# Designing an antibody Fv against the Pcf11 CID domain

The target is the CID domain of human pre-mRNA cleavage complex 2 protein Pcf11: AREDACRDYQSSLEDLTFNSKPHINMLTILAEENLPFAKEIVSLIEAQTAKAPSSEKLPVMYLMDSIVKNVGREYLTAFTKNLVATFICVFEKVDENTRKSLFKLRSTWDEIFPLKKLYALDVRVNSLD

The starting Fv, numbered sequentially along its heavy (H:) and light (L:) chains: VH: QVQLQESGPGLVKPSETLSLTCTVSGFSVSRYFLHWVRQAPGKGLEWLGVIYYKAYINYNTPFTSRLTISVDTSKNQFSLKLSSVTAADTAVYYCARFIIRDSDHWGQGTLVTVSS VL: EIVLTQSPDFQSVTPKEKVTITCRASQSVDNSLHWYQQKPDQSPKLLIKHASKLESGIPSRFSGSGSGTDFTLTINSLEAEDAATYYCQQAFDEIVTFGQGTKLEIK

Co-folded model of the target and the binder:
């Protein structure tokens, strides 16, 4: 069950190659249905941000955003652990228009992620910009 | 390899239910977003709706009260039912698997005529 | 719903000329805009995906550009076989929409 759920999630996650609201919504619903496996699913999503081509990284960041806002719970805790590293990894490897989108995304997180993490994120982004 | 093929009655009477089936080979209907699109004679393409088995369904706004899309995983098929049809529902109906990664696939289309 | 408006609706073109078709979205669709070609009695055929990526097997005379709300399909050196109707499609939103179509004819 766990291994099948994670395999199925990973396969569909790899198909998220552009900003598709239906696809992001579907993966968010599946994340909620698989809440007991939140750590594993978070790991898959974080790995996808790293391995996806630069043009396909932003949709995966939107998926993370959707899950933390619409499911929360164990997903919020799990994504928070590597938030700075994940964001920076993507930020470094994408073009200027995508960076603008990442700034907009960050601007929606003030009441979502712990303030201390967001300050650390902002410091790292400023040092790279 | 990947194929989609529409089937169903070509003639439907007004006020009845239009029912079509898309038979799929080369992939599982439970793993992809599956769409219905139609095209009235001489007109443009009109998206009807989409299903992802057990996880997502959405219909174009004008059809929300009349349209049902469903999946039969045992037959690897997905279906369309459109109730209370009128002549305005006469069209070529396509089933499709839209762009994922590197592929886009459409059925050949089937004409459904609504006439007494 | 995101409305896609194509221009022109019709165009009659001499072979070997350059053709430009535009698609304007009523709101941003990022790069989630795709171009299809449809010949009479055939299913739509994908030409360009993600605004600018040429689909495998499509001649290099086809290209796409744009992002956000303004998109362009270009056919360099039109061939007789390019006579068809062209549609843009956005798959960004929960409701997929198509442009009204642009019919190209050869003089």
């Amino acid at each position: 069950a766990r291994e099948d759920a994670c395999r199925d999630y990973q396969s569909s996650l790899e198909d998220l190659t552009f900003n598709s609201k239906p696809h992001i919504n579907m993966l968010t619903i599946l994340a909620e249905e698989n809440l007991p496996f939140a750590k594993e699913i978070v790991s898959l999503i974080e790995a996808q941000t790293a391995k996806a081509p630069s043009s396909e990284k932003l949709p995966v960041m939107y998926l993370m955003d959707s899950i933390v806002k619409n499911v929360g719970r164990e997903y919020l805790t799990a994504f928070t652990k590597n938030l700075v590293a994940t964001f920076i990894c993507v930020f470094e490897k994408v073009d200027e228009n995508t960076r603008k989108s990442l700034f907009k995304l960050r601007s929606t997180w003030d009441e979502i992620f712990p303030l201390k993490k967001l300050y650390a994120l902002d410091v790292r982004v400023n040092s790279l910009d | 390899q990947v194929q989609l093929q529409e089937s169903g009655p070509g003639l439907v009477k007004p006020s009845e239910t239009l029912s079509l089936t898309c038979t799929v080979s080369g992939f599982s209907v439970s793993r992809y977003f599956l769409h219905w699109v139609r095209q009235a004679p001489g007109k443009g393409l009109e998206w009807l709706g989409v299903i992802y088995y057990k996880a997502y369904i959405n219909y174009n706004t004008p059809f929300t009260s009349r349209l049902t899309i469903s999946v039969d995983t045992s037959k690897n098929q997905f279906s369309l039912k459109l109730s209370s049809v009128t002549a305005a529902d006469t069209a070529v109906y396509y089933c499709a698997r839209f762009i994922i990664r590197d592929s886009d696939h459409w059925g050949q289309g089937t004409l459904v005529t609504v006439s007494s | 719903e995101i409305v896609l408006t194509q221009s022109p609706d019709f165009q009659s073109v001499t072979p070997k000329e350059k053709v430009t078709i535009t698609c304007r979205a009523s709101q941003s669709v990022d790069n989630s805009l795709h171009w299809y070609q449809q010949k009479p009695d055939q299913s739509p055929k994908l030409l360009i995906k993600h605004a600018s990526k040429l689909e495998s097997g499509i001649p290099s005379r086809f290209s796409g550009s744009g992002s956000g709300t303004d998109f362009t399909l270009t056919i360099n050196s039109l061939e007789a076989e390019d006579a068809a109707t062209y549609y843009c499609q956005q798959a960004f939103d929960e409701i997929v929409t198509f442009g009204q179509g642009t019919k190209l004819e050869i003089k």

Every structure and outcome here comes from a model's prediction, not from an experiment.

## CDR-H2 and the target's Met26

True or false: with arginine in place of H:Tyr56, the Fv binds less tightly than the starting design, our first reference.

True, it is predicted to bind far less tightly. The tyrosine lies against the target's Pro22, Asn25 and Met26, whereas the arginine variant cannot be placed reliably. A flexible, charged side chain is probably a poor substitute for a ring on this largely nonpolar patch.

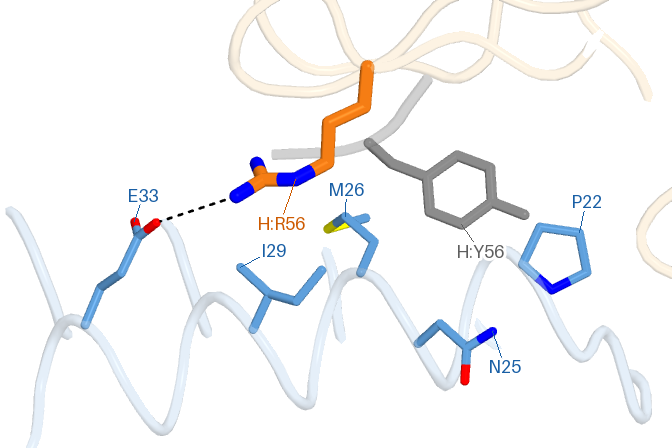
Arginine (orange) in place of H:Tyr56 (gray), with target residues Pro22, Asn25, Met26, Ile29 and Glu33 in blue. Only one of the repeated predictions is pictured each time, with dashes for its possible hydrogen bonds; some don't hold up in repeat predictions, and the text doesn't count them.

We need a binder at least as good as the reference. Does tryptophan in place of H:Tyr56 clear that bar?

No, the prediction falls far short, with no dependable binding geometry. Aromatic character alone seems insufficient: the larger double ring may not fit where tyrosine does.

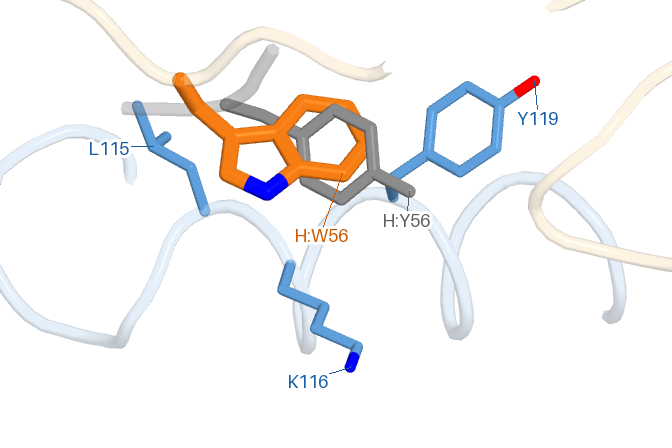
Tryptophan in place of H:Tyr56, with the old binder laid onto the new pose and target Leu115, Lys116 and Tyr119 drawn.

## The light chain and target residues 19 to 25

If tyrosine stood in place of L:Asp30, would binding suffer?

Yes, predicted binding suffers badly. This CDR-L1 aspartate hydrogen-bonds to the target's Asn19, and with tyrosine the Fv's position becomes uncertain. The much longer side chain probably cannot reproduce that close polar contact.

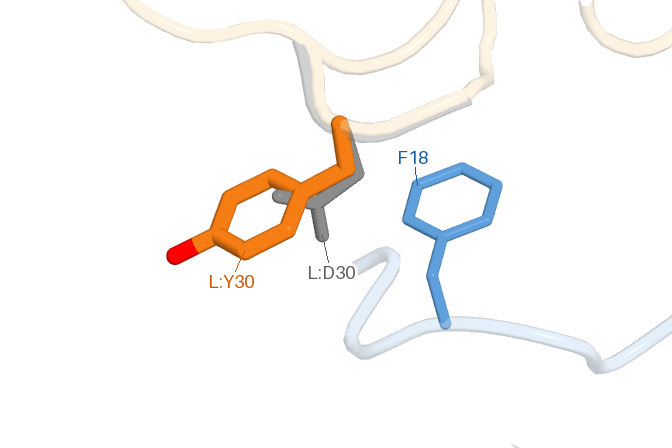
Tyrosine in place of L:Asp30, with the old binder overlaid on the new pose and target Phe18 drawn.

Weaker or stronger: the binder with histidine in place of L:Phe92?

Much weaker, the model predicts. In CDR-L3, the phenylalanine rests against the target's Asn19 and Lys21, and its backbone hydrogen-bonds to that of Lys21. The variant gives no trustworthy complex, perhaps because a smaller, more polar ring supports this arrangement less well.

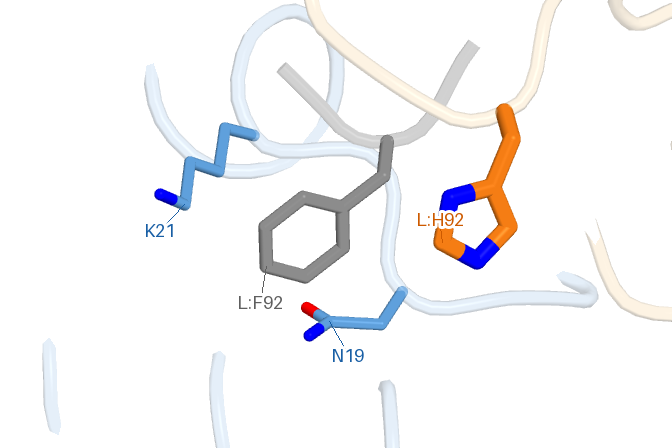
Histidine in place of L:Phe92, shown with target Asn19 and Lys21.

True or false: leucine in place of L:Glu94 loosens binding relative to the reference.

True, and the computed loss is large. The glutamate only grazes the target's Lys21, Pro22 and Asn25, yet leucine leaves the binding mode unresolved. Such light contacts do not explain the size of the loss.

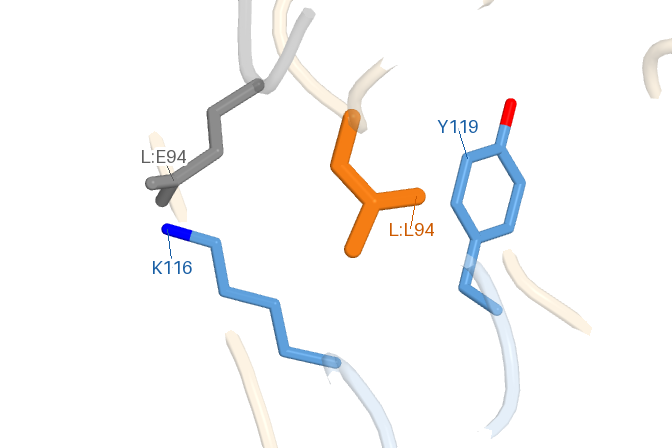
Leucine in place of L:Glu94, with the old binder laid onto the new pose and target Lys116 and Tyr119 drawn.

## Along the target helix from Lys21 to Leu30

Does a binder with glutamate in place of H:Phe33 at least match the reference?

No, it is predicted to fall far below it. This CDR-H1 ring covers the target's Pro22, His23 and Met26, and no reliable complex emerges with glutamate. The mutation probably both removes nonpolar packing and puts a charge where it is costly to bury.

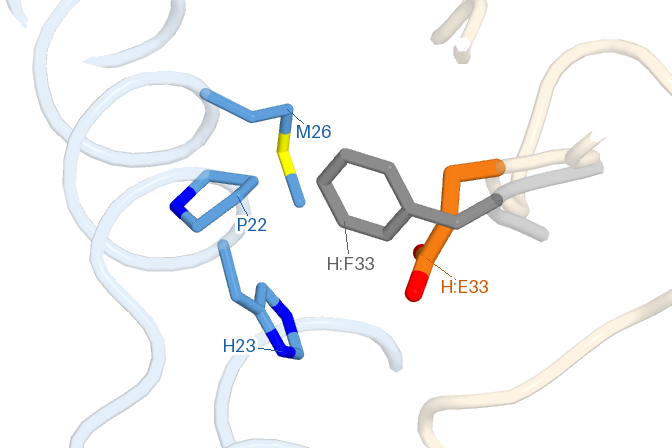
Glutamate in place of H:Phe33, shown with target Pro22, His23 and Met26.

Would binding suffer with histidine in place of L:Glu94?

Yes, modelled binding drops sharply, and the Fv again has no well-defined position. The glutamate's charge may be useful near the target's Lys21, but its faint contacts leave the cause open.

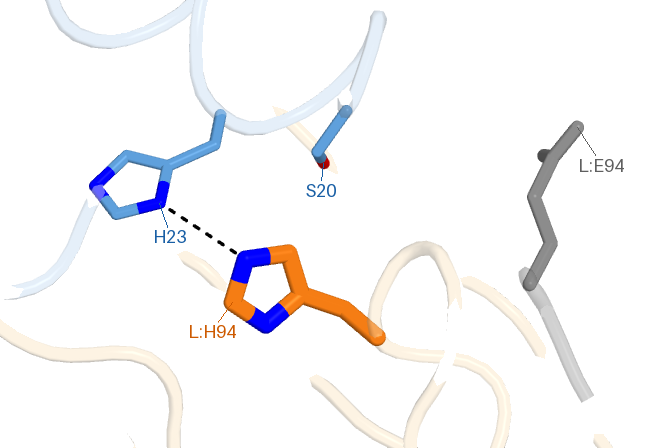
Histidine in place of L:Glu94, with the old binder overlaid on the new pose and target Ser20 and His23 drawn.

Weaker or stronger: the binder with glycine in place of H:Ala55?

Far weaker in the prediction, with no secure placement on the target. The alanine only brushes the target's Met26, Ile29 and Leu30, so lost contact explains little. Glycine's flexibility may unsettle CDR-H2, including the neighboring H:Tyr56.

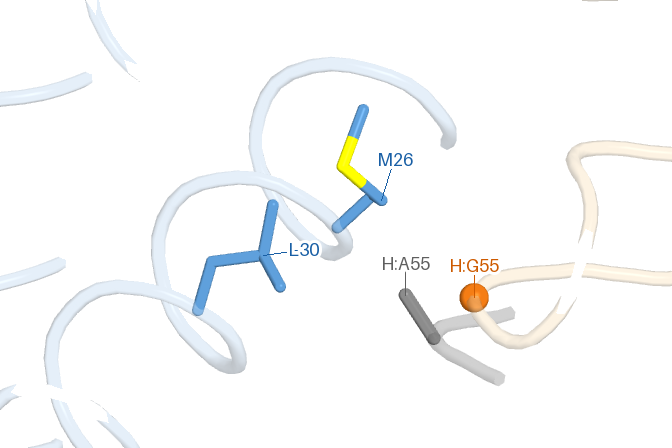
Glycine in place of H:Ala55, shown with target Met26 and Leu30.

## CDR-H3 and the target's Asp15

True or false: with tyrosine in place of H:Ile100, the Fv binds less tightly than the reference.

False; it is predicted to bind more tightly. Isoleucine scarcely reaches the target's Asp15, while tyrosine settles against the target's Phe18, which the light chain already touches. H:Arg101 loses its packing and salt bridge with the target's Glu14, but the new contact between rings appears to outweigh that. This variant becomes the reference.

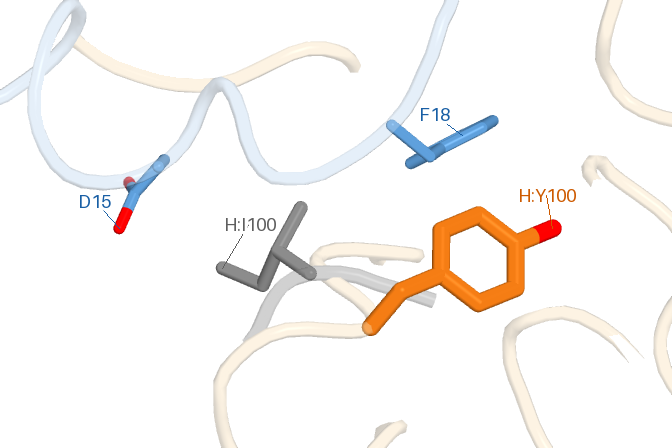
Tyrosine in place of H:Ile100, shown with target Asp15 and Phe18.

We need to match this new reference. Does valine in place of H:Ile99 clear the bar?

Yes, and it slightly surpasses it in predicted binding. The isoleucine makes only glancing contact with the target's Asp15, whereas valine sits against it. Being one carbon smaller may let the branched side chain settle closer. The reference now carries H:Val99 and H:Tyr100.

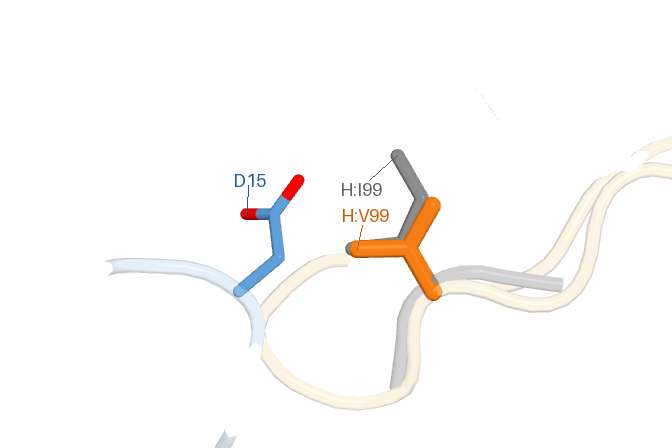
Valine in place of H:Ile99, shown with target Asp15.

## CDR-L3 and CDR-H2 around the target's Lys21 and Asn25

If tryptophan stood in place of L:Glu94, would binding suffer?

No, it is expected to hold roughly steady. In the current reference the glutamate hydrogen-bonds to the target's Asn25; tryptophan instead spreads over Lys21, Pro22 and Asn25. Its broad surface may repay the lost bond, so a negative charge is apparently not essential here. Leucine and histidine were tried on the starting design, which limits comparison with them.

Elsewhere, H:Val99 shifts from target Asp15 to Phe18, and H:Tyr100 leaves Phe18 to hydrogen-bond with Asp15. H:Arg101 loses a hydrogen bond to the backbone of target Glu14, and H:Arg31 nears the like charge of target Arg7. The mutation is not kept.

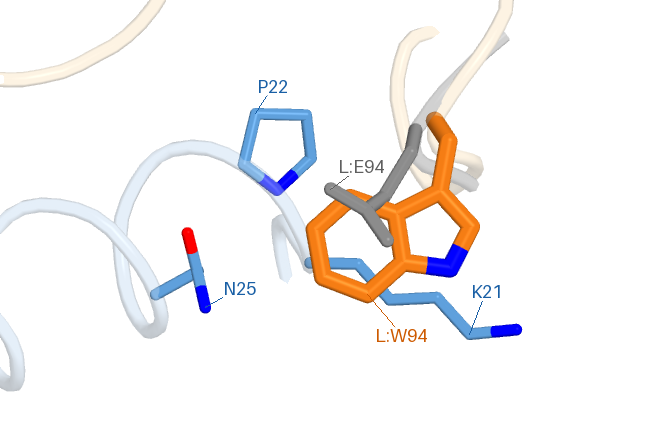
Tryptophan in place of L:Glu94, shown with target Lys21, Pro22 and Asn25.

Weaker or stronger: arginine in place of H:Tyr56, this time on the current reference?

Far weaker again, by prediction, though this round yields a readable complex. Arginine leaves the target's Pro22, Asn25 and Met26 to touch Ile29 and form a salt bridge with Glu33. H:Tyr52 gains a hydrogen bond to target Ser12, and H:Tyr53 engages target Leu30 and Glu33, while H:Ala55 loses Leu30 and L:Glu94 loses its bond to Asn25. The new contacts, many of them polar, apparently cannot replace the tyrosine's fit.

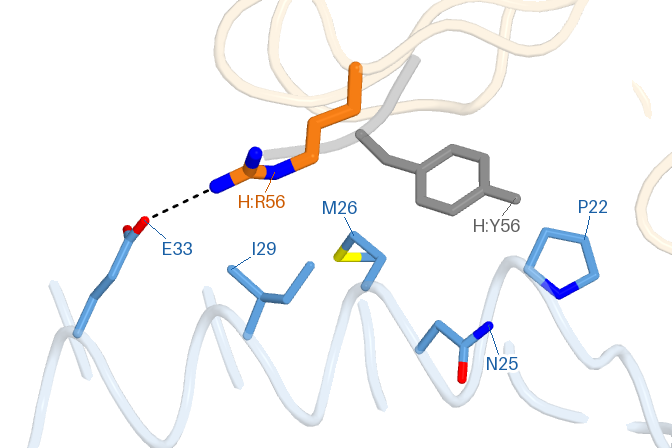
Arginine in place of H:Tyr56, shown with target Pro22, Asn25, Met26, Ile29 and Glu33.

True or false: tyrosine in place of L:Phe92 makes binding less tight than in the reference.

False; computed binding is roughly equal. Tyrosine preserves both the packing against target Asn19 and Lys21 and the backbone hydrogen bond, suggesting that the six-membered ring matters and the hydroxyl adds little. H:Arg101 gains packing with target Glu14, while L:His50 loses target Thr17 and L:Glu94 its bond to Asn25. The reference stays unchanged.

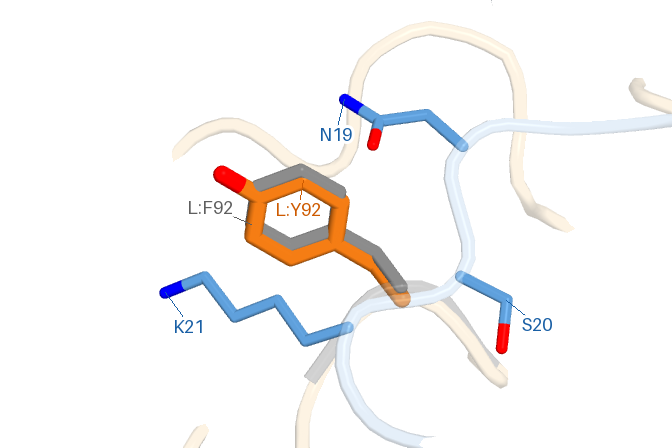
Tyrosine in place of L:Phe92, shown with target Asn19, Ser20 and Lys21.

## CDR-H3 and CDR-L1 along target residues 14 to 19

Is a binder with threonine in place of H:Arg101 at least as good as the reference?

No, its predicted binding falls short. Arginine lies along the target's Asp15 and Thr17, forms a salt bridge with Asp15 and hydrogen-bonds to the backbone of Glu14. Threonine still touches Asp15 and Thr17 and hydrogen-bonds to Asp15, but its lack of charge and reach probably accounts for the loss. H:Val99 also loses target Asp15 and L:His50 loses Thr17, although L:Asp93 gains a salt bridge with target Lys21.

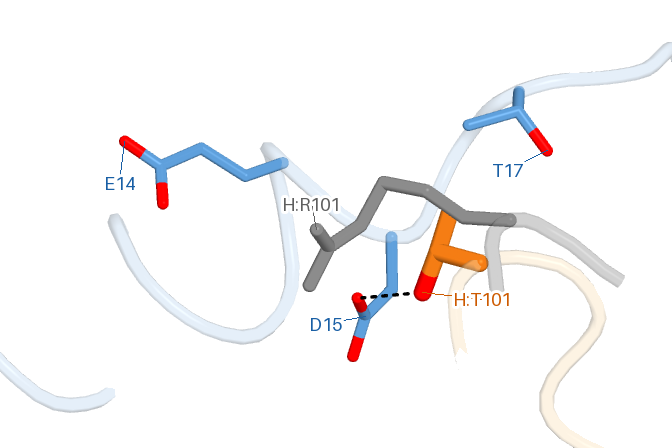
Threonine in place of H:Arg101, shown with target Glu14, Asp15 and Thr17.

Would binding suffer with tyrosine in place of H:Arg101?

Yes, severely in the model. Tyrosine touches and hydrogen-bonds to target Asp15, but gives up the salt bridge and the contacts with Glu14 and Thr17. The surrounding changes seen with threonine recur, and L:Ala91 also loses target Phe18. A rigid, bulky ring may add a poor fit to the cost of the missing charge.

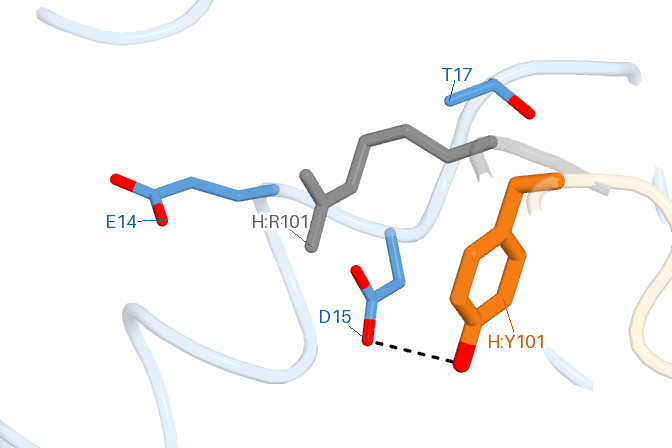
Tyrosine in place of H:Arg101, shown with target Glu14, Asp15 and Thr17.

Weaker or stronger: the binder with histidine in place of L:Ser32?

Much weaker, as computed. Serine sits against target Phe18 and hydrogen-bonds to the backbone of Asn19; histidine retains only the Phe18 contact. L:Asp30 loses its bond to Asn19, H:Val99 loses target Asp15, and H:Arg101 trades its Asp15 salt bridge for one with target Glu56. Although L:Asp93 gains a salt bridge with target Lys21, the larger side chain seems to push the interface out of register.

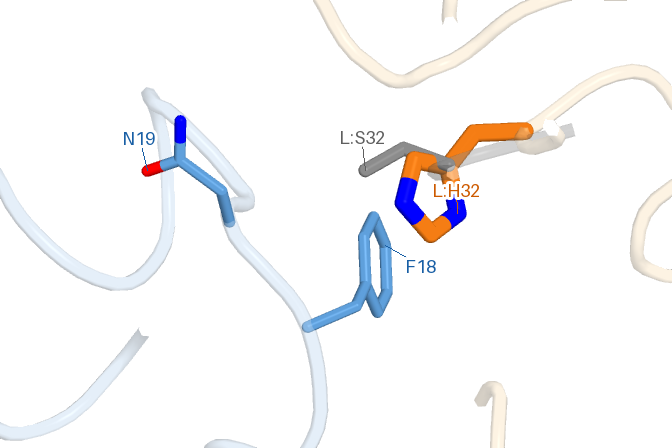
Histidine in place of L:Ser32, shown with target Phe18 and Asn19.

True or false: with alanine in place of L:Ser32, the Fv binds less tightly than the reference.

False; predicted binding is tighter, and the mutation is kept. Like histidine, alanine retains target Phe18 and gives up the bond to Asn19, but it leaves the other contacts intact. That bond therefore looks dispensable, and histidine's trouble was more likely its bulk. A small methyl group may suit the Phe18 ring better than a hydroxyl, which must shed water on binding.

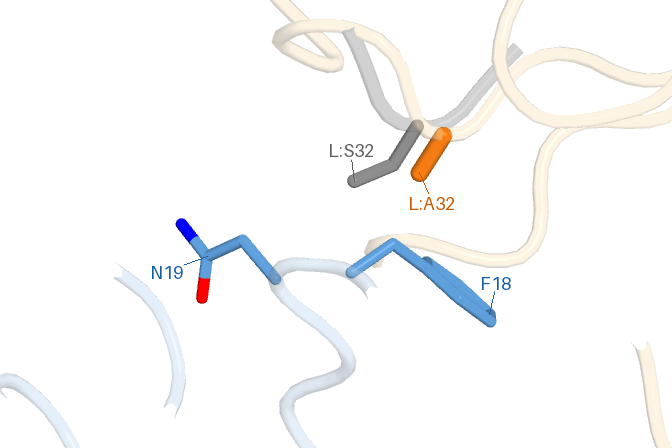
Alanine in place of L:Ser32, shown with target Phe18 and Asn19.

## The whole interface

The best design combines H:Val99, H:Tyr100 and L:Ala32. It has a confidently modelled interface and is predicted to bind far better than the starting Fv.

Its sequence is: VH: QVQLQESGPGLVKPSETLSLTCTVSGFSVSRYFLHWVRQAPGKGLEWLGVIYYKAYINYNTPFTSRLTISVDTSKNQFSLKLSSVTAADTAVYYCARFVYRDSDHWGQGTLVTVSS VL: EIVLTQSPDFQSVTPKEKVTITCRASQSVDNALHWYQQKPDQSPKLLIKHASKLESGIPSRFSGSGSGTDFTLTINSLEAEDAATYYCQQAFDEIVTFGQGTKLEIK

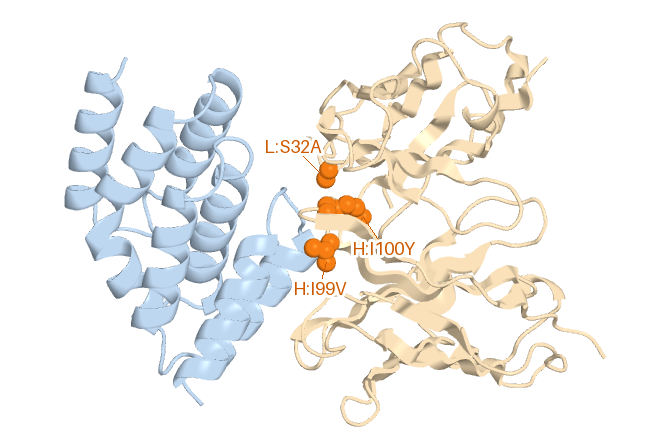
The final complex, with the target pale blue, the binder pale orange and the side chains that differ from the start as orange spheres.

The predictions favor surrounding the target's Phe18 with rings and small nonpolar groups: H:Tyr100, L:His50, L:Ala91 and L:Ala32. Beside it, the target's acidic Asp15 is best served by the long, positive H:Arg101, with a slight preference for valine over isoleucine at H:99. The target's Asn19 and Lys21 favor a short polar partner in L:Asp30 and either phenylalanine or tyrosine at L:92.

On the target helix around Pro22 and Met26, the predictions favor keeping the rings of H:Phe33 and H:Tyr56, with alanine at H:55. Nearby, L:94 accepts glutamate or tryptophan, although leucine and histidine fare badly in the starting design.

The predictions argue against glutamate at H:33, arginine or tryptophan at H:56, glycine at H:55, histidine at L:92, bulky rings at L:30 or L:32, and removing the charge at H:101. Overall they favor side chains sized to their sites, even at the cost of a hydrogen bond.